Target, a phage tail tip lysozyme from Lactobacillales (possibly one domain of it): MKEGESKLGQQETAKQIWDYLTSRGWSKQSVAALLGNMQSESGIIPDRWESDIVGNMNGGYGLVQWTPATKYIDWAKSNGLVYQDVISQCKRLEWEVANSQQFYHPTMTFAQFTKSTQSPEELADIFIRYYERPLNPNQPVRGTQARYWYNLFQNTTGVLDPKTKQTKEKLRCI

Starting binder, a 73-residue minibinder: MSFAEALENDPRLRERFARLMRDEYGIRKYDRFREMVRRGEISDDELRAIFERIGLNMTEREFRDFLREYRQQ

Co-folded model of the target and the binder:
């Protein structure tokens, strides 16, 4: 069942990623930046193949479009994980943090990125440039998307949900 | 100057490269481009033509250095 293709499925998947990674100690800002990038890379669909060409191992796969797909899929299999699974893909990101892989910034480690309280927009720009590395990195929409997820989820993780309905209902404005 | 440095220092050059790769090769990420070059899926002559078309002026030594870097394991 492809829940990630609906707007409700996308938000449910995004919430699962948010809850898991913040519980692992990622800052809210860094998870928001990650979600903003995932939205452009995969639509936040974990079982997503580049151009929807299923099985193309030379292209991108998954939430962040690991390229080539074998980079992630072979790792997932060798670790006994179901590679299509959202949490398996979050575990890959955690492995990349722990092993200083994929994120190559001149002055910031991936571990430091996960703890940063820079704005969601700033961190989204860092993530696109130093993790995703598209040929065209000038994509401010990823910052807008990061801000959307930050505003949507910032009062919901690991803490009692504030009872101010006006805050939550205003997040739907964008 | 290396290929990566040239792109980093010249946003218009980078944009022309990104457009060429997207339009003719369907490539949007550096990791995909690096893998194609590493595998020899883009010939030396084709790489020279790409660089000329985007306006990247490399000496012969700089081009050989690019090939050495991108084709190592």
């Amino acid at each position: 069942m492809k829940e990630g293709e609906s707007k409700l499925g996308q938000q449910e998947t995004a919430k699962q990623i948010w809850d898991y990674l913040t519980s692992r100690g990622w800052s809210k800002q860094s998870v928001a930046a990650l979600l903003g990038n995932m939205q452009s890379e995969s639509g936040i669909i974990p079982d997503r193949w580049e151009s929807d060409i299923v099985g193309n191992m030379n292209g991108g796969y998954g939430l962040v479009q690991w390229t080539p797909a074998t980079k992630y899929i072979d790792w997932a299999k060798s670790n006994g994980l179901v590679y299509q699974d959202v949490i398996s893909q979050c575990k890959r990101l955690e492995w990349e943090v722990a092993n200083s892989q994929q994120f190559y910034h001149p002055t910031m480690t991936f571990a430091q990125f996960t703890k940063s309280t820079q704005s969601p927009e700033e961190l989204a720009d860092i993530f696109i440039r130093y993790y995703e590395r598209p040929l065209n990195p000038n994509q401010p929409v990823r910052g807008t998307q990061a801000r959307y997820w930050y505003n949507l989820f910032q009062n919901t993780t690991g803490v009692l949900d504030p009872k101010t309905k006006q805050t939550k209902e205003k997040l739907r404005c964008i | 100057m290396s290929f990566a440095e040239a792109l980093e220092n010249d946003p218009r050059l980078r944009e022309r490269f990104a457009r060429l790769m997207r339009d003719e090769y369907g490539i949007r990420k550096y990791d995909r481009f690096r893998e194609m070059v590493r595998r020899g899926e883009i010939s030396d002559d084709e790489l020279r033509a790409i660089f000329e078309r985007i306006g990247l002026n490399m000496t012969e030594r700089e081009f050989r250095d690019f090939l050495r870097e991108y084709r190592q394991q």

The site was mostly loops. The binder's helix 2 lay against target L135, N136 and P137, while the following loop and helix 3 reached target E41, E50, N58, E132 and R133. All structures and effects on binding here were computed predictions, not measurements.

## Design 1

Against the target, R to E at position 14 with R to A at position 32 made for a better predicted binder. In helix 2, R14 had hydrogen-bonded to the target's L135 backbone, and in helix 3, R32 had formed a salt bridge with target E50. Both bonds disappeared, while binder Y30 gained contact with target P134. The contacts did not readily explain the gain. This became the current lead.

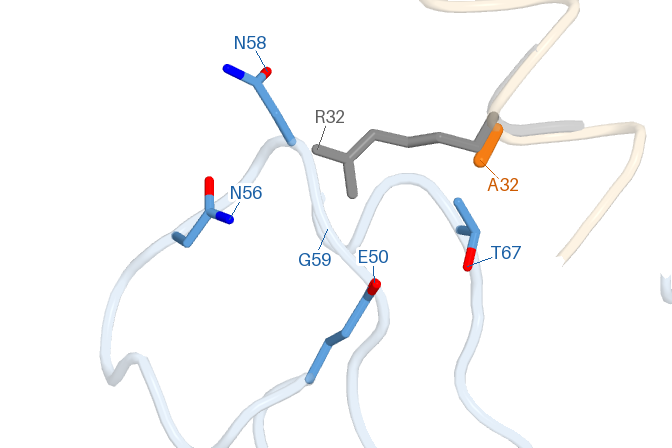
R to A at position 32 near target E50, N58 and T67, with the old side chain gray, the new one orange and target residues blue. Dashes in these pictures mark polar contacts in a single prediction; the discussion ignores those that don't recur across predictions.

## Design 2

Grafting F to Y at position 17 and Y to D at position 30 onto the current lead loosened its predicted grip. Y17 still rested against target L135. D30, in helix 3, kept the main-chain hydrogen bond to target R133 but lost the tyrosine's contact with P134 and L135. That loss, or the new hydroxyl beside a leucine, may have been costly. Neither substitution was kept.

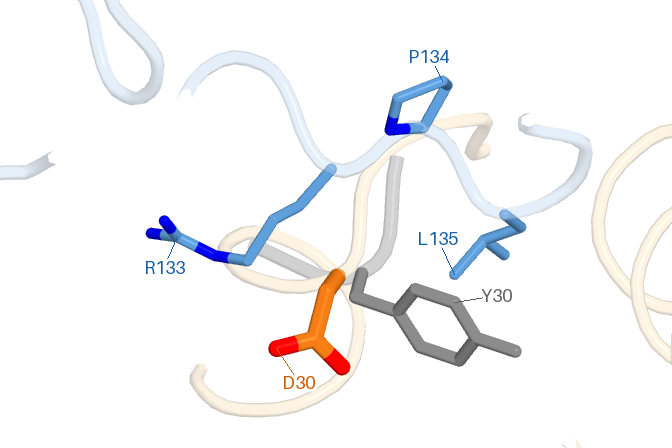
Y to D at position 30 beside target R133, P134 and L135.

## Design 3

With I to Y at position 27 and R to Q at position 39, predicted association was strongly disfavored relative to the current lead. The variant could not be placed reliably. Loop residue I27 had only grazed target L135, as R39 had target N58, so these contacts offered little explanation. The lead stood.

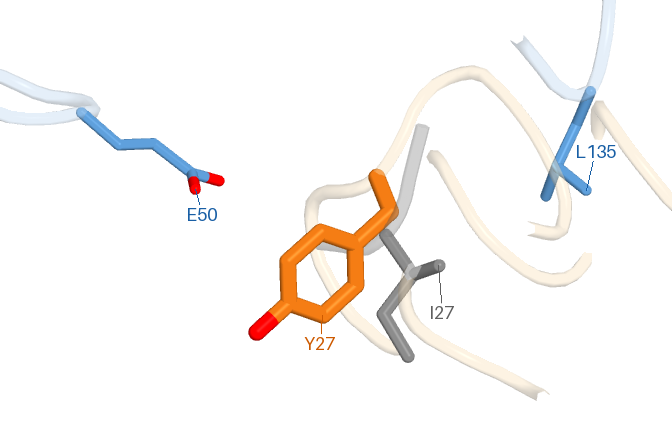
I to Y at position 27, overlaid on the earlier pose near target E50 and L135.

## Design 4

This mutant carried R to E at position 12, E to R at position 14, Y to D at position 30 and A to K at position 32; predicted binding was enhanced. The restored R14 hydrogen-bonded to the target's L135 backbone and lay along N136 and P137. K32 donated a hydrogen bond to the target's N58 backbone, D30 traded contact with P134 and L135 for R133, and E12 made no lasting contact.

Elsewhere, binder E15 and A18 engaged target N136, and F33 met L135. Binder K29 lost its bonds to the target's V64 and Q65 backbone, and D31 its salt bridge to target K71. Long basic side chains reaching backbone carbonyls plausibly helped, but no substitution was isolated. All four entered the new lead.

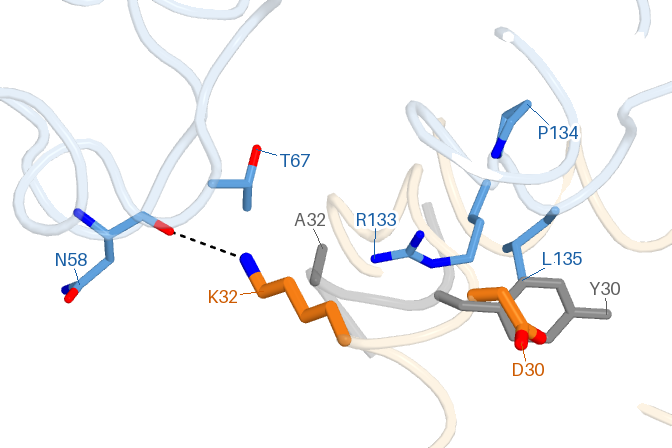
Y to D at position 30 and A to K at position 32, with target N58, T67, R133 and L135.

## Design 5

It seemed that R to K at position 14, E to F at position 15, K to R at position 29 and D to L at position 30 left predicted affinity much lower. No trustworthy complex emerged. Phenylalanine could not reproduce E15's hydrogen bond to target N136, and even the charge-preserving swaps may have disturbed R14's backbone bond or K29's salt bridges to target E41 and E132. The set was dropped.

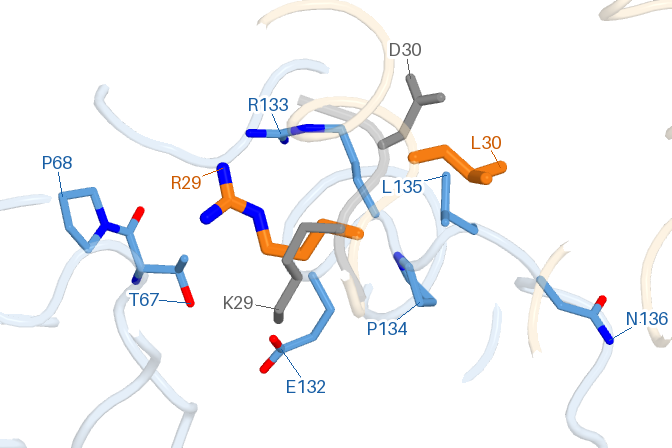
K to R at position 29 and D to L at position 30, overlaid on the earlier pose near target E132, R133 and L135.

## Design 6

The entry for K to I at position 29 with D to V at position 30 listed the predicted effect as strongly unfavorable. The binding position became uncertain. Isoleucine removed the loop's positive charge between target E41 and E132, a likely cost, although valine's branching may also have suited helix 3 poorly. The lead was unchanged.

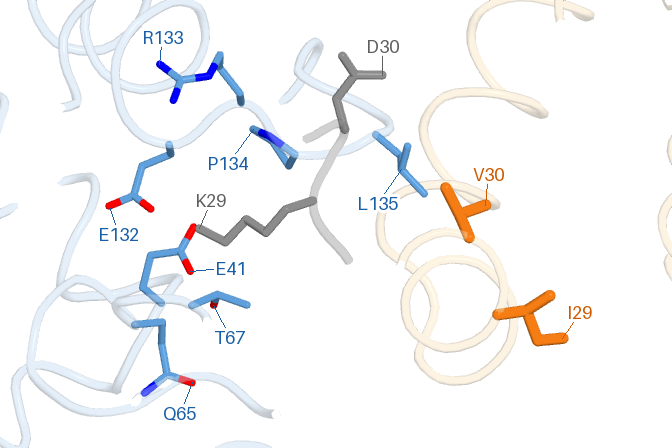
K to I at position 29 and D to V at position 30, overlaid on the earlier pose near target E41, E132 and R133.

## Design 7

Against the target, M to F at position 58 made for a worse predicted binder. Neither side chain at this binder loop position touched the target consistently, so any effect was presumably indirect, perhaps through the fold. M58 stayed.

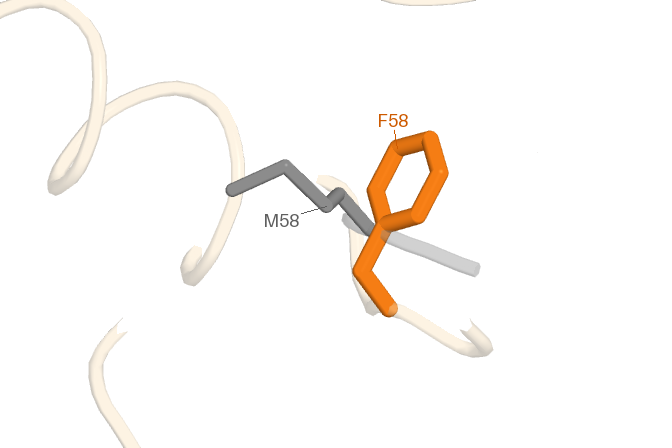
M to F at position 58, with no target residue close enough to draw.

## Design 8

Grafting E to R at position 15, I to V at position 27, R to Q at position 28 and D to E at position 30 onto the current lead greatly loosened its predicted grip. Q28 and E30 kept their main-chain bonds to target L135 and R133, and V27 still only brushed L135. However, neutral Q28 lost the salt bridges to target E41 and E50, R15 lost the bond to N136, and E30 no longer leaned on R133. The backbone pairing alone appeared insufficient. None was retained.

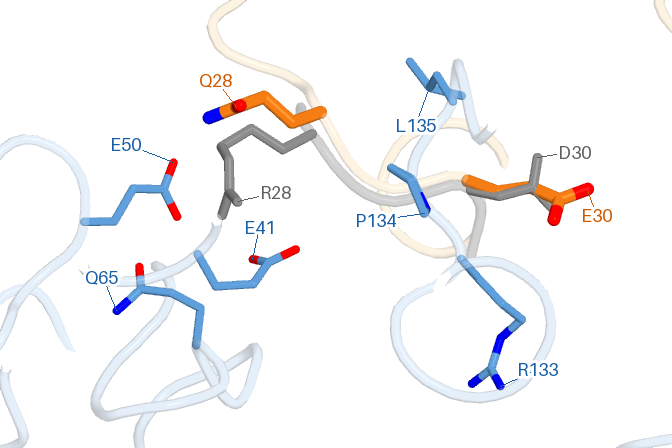
R to Q at position 28 and D to E at position 30, with target E41, E50, R133 and L135.

## Design 9

For the binder carrying L to I at position 20, predicted association was disfavored relative to the current lead. Neither residue made persistent target contact. Isoleucine branches close to the backbone and may have fitted helix 2 less well. L20 stayed.

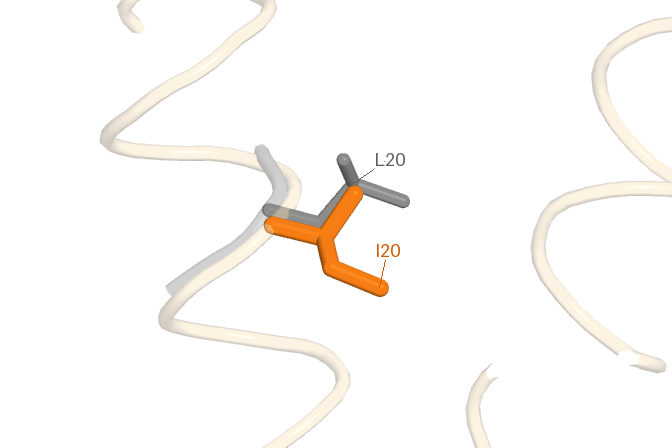
L to I at position 20, with no target residue within drawing range.

## Design 10

This mutant carried R to K at position 14, F to M at position 17, M to K at position 21 and R to Y at position 28; predicted binding was greatly diminished. The binder adopted a different pose, in which none of these positions held the target. All had previously engaged target L135, F17 and M21 through nonpolar contact. Putting a charge into that hydrophobic patch may have helped displace it. The lead stood.

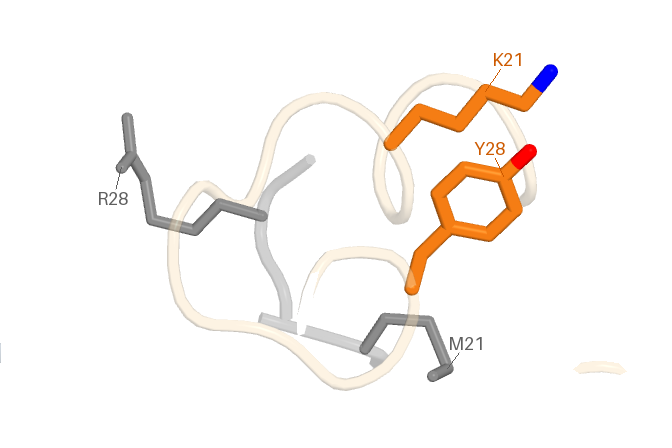
R to Y at position 28 and M to K at position 21, with the old binder overlaid on the new pose and no target residue near enough to draw.

## Design 11

It seemed that R to E at position 14, A to S at position 18, D to N at position 30 and K to F at position 32 left predicted affinity far lower. No dependable pose was found. E14 and F32 could not donate side-chain hydrogen bonds to the target's L135 and N58 backbone, and S18 added polarity beside L135. Since design 1 had accommodated E14 without a donor at 32, the other changes or the combination probably mattered. All were discarded.

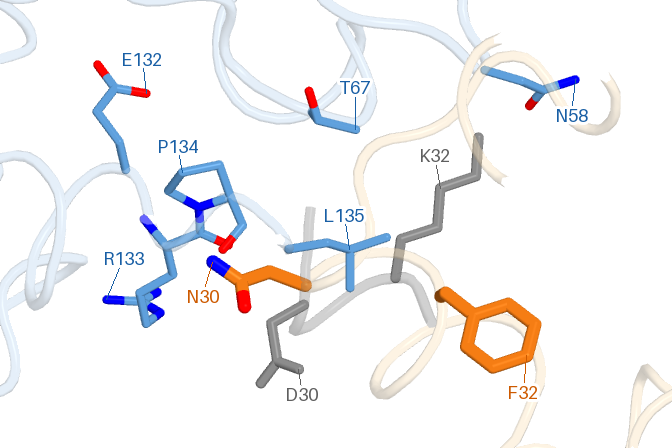
D to N at position 30 and K to F at position 32, overlaid on the earlier pose near target N58, T67 and R133.

## Design 12

The entry for R to N at position 14, E to M at position 15, R to Y at position 28 and K to S at position 29 listed the predicted effect as strongly unfavorable. The complex was poorly defined. The loop lost the positive charges facing target E41, E50 and E132, while helix 2 lost the side chains bonded to L135 and N136. Either loss could have contributed, and the lead remained.

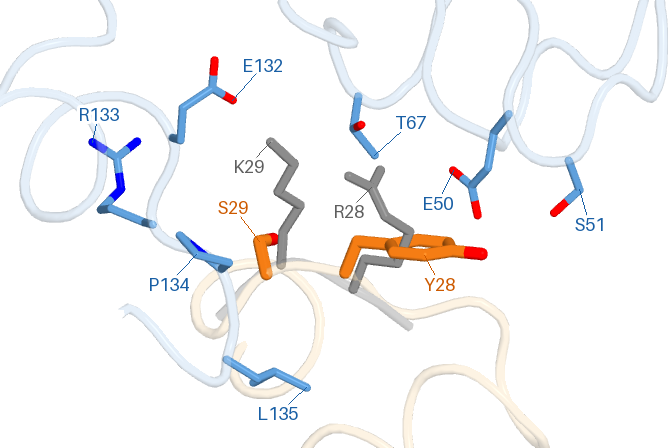
K to S at position 29 and R to Y at position 28, overlaid on the earlier pose near target E50, S51 and E132.

## Design 13

Against the target, D to A at position 30 made for a far better predicted binder. A30 gave up the aspartate's contact with target R133 but kept the main-chain hydrogen bond. Binder R28 gained a hydrogen bond to target S51, while F33 eased away from L135. Position 30 appeared to work mainly through its backbone, which a small, uncharged, helix-favoring residue may have supported best. This became the current lead.

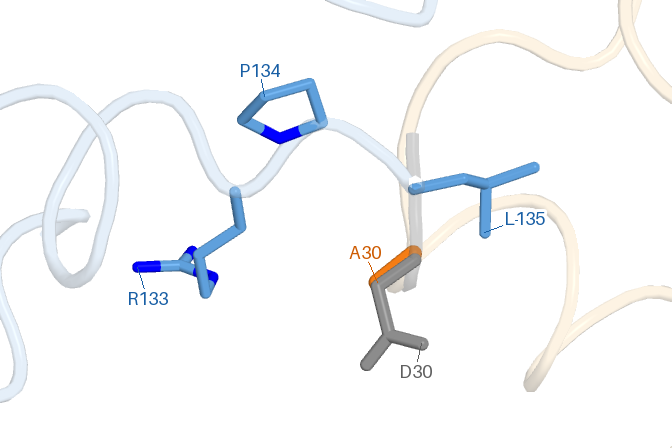
D to A at position 30 beside target R133, P134 and L135.

## Design 14

Grafting R to V at position 28, K to L at position 29, K to L at position 32 and F to Y at position 33 onto the current lead sharply loosened its predicted grip. The binder had no credible placement. F33 had only skimmed target L135, but the basic residues had bonded to target E41, E50, S51, E132 and N58. Hydrophobic replacements presumably left that polar surface without partners. None was kept.

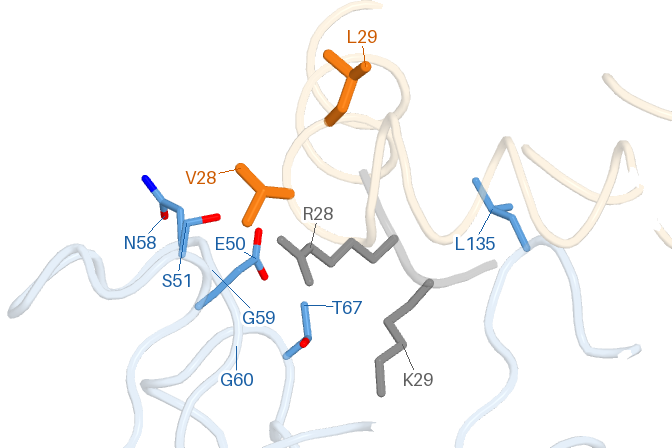
K to L at position 29 and R to V at position 28, overlaid on the earlier pose near target E50, S51 and T67.

## Design 15

For the binder carrying M to Q at position 21, predicted association was strongly disfavored relative to the current lead. This substitution alone left the pose unresolved. M21 had pressed against target L135 from helix 2, and glutamine is similar in length but polar. Together with K21 in design 10, this suggested a need for nonpolar contact here. M21 stayed.

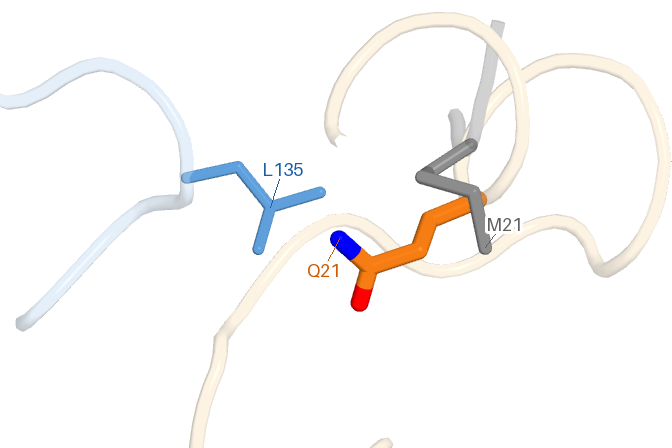
M to Q at position 21, overlaid on the earlier pose beside target L135.

## Design 16

This mutant carried A to N at position 30 and F to M at position 33; predicted binding was greatly diminished. N30 retained the main-chain bond to target R133, both new residues contacted L135, and binder K29 regained its bond to the target's Q65 backbone. These added contacts did not explain the decline, although asparagine favors helices less than alanine does. Neither substitution was kept.

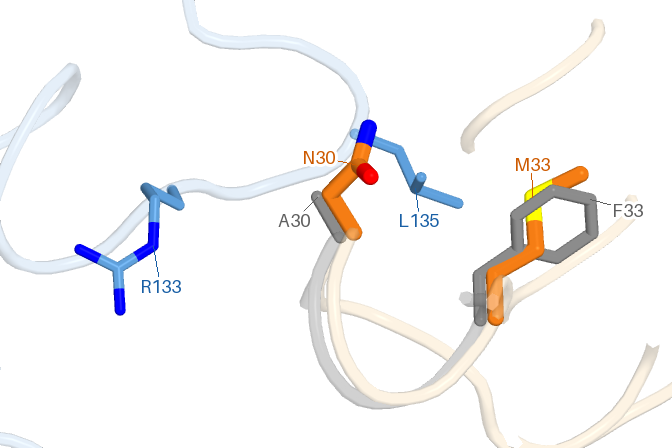
A to N at position 30 and F to M at position 33, with target R133 and L135.

## What the predictions favored

Design 13 was the overall best, with a confidently modelled interface and far better predicted binding than the start. Its net changes were R to E at position 12, Y to A at position 30 and R to K at position 32.

Final sequence: MSFAEALENDPELRERFARLMRDEYGIRKADKFREMVRRGEISDDELRAIFERIGLNMTEREFRDFLREYRQQ

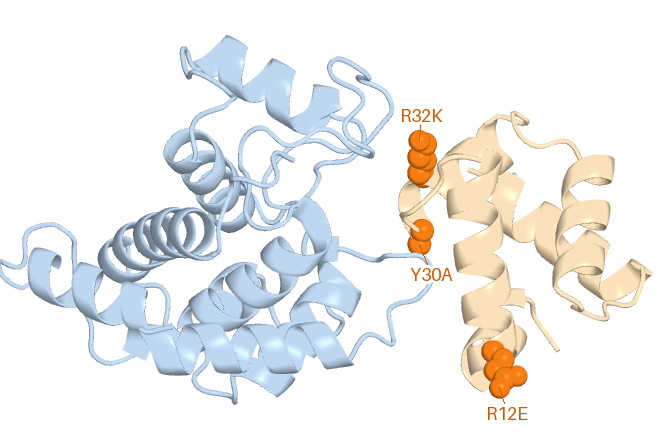
The final complex, with the target pale blue, the binder pale orange and side chains differing from the start as orange spheres.

The predictions favored a nonpolar seat for target L135, built from binder F17, A18 and M21, with the clearest evidence at 21. Beside it, binder R14 bonded to the L135 backbone and E15 to N136, although design 1 managed without R14.

They also favored a basic binder loop, with R28 facing target E50 and S51, and K29 facing E41 and E132, though neither was changed alone. The main chain at binder positions 28 and 30 paired with target L135 and R133, and small alanine did best at 30. In helix 3, D31 supplied a negative charge for target R133, and K32 a donor for the N58 backbone.

The changes to avoid, by these predictions, were polar residues around target L135, loss of positive charge at binder positions 28 and 29, and replacements for A30 chosen merely to add contacts. Even away from the interface, I at binder position 20 and F at 58 lowered predicted binding.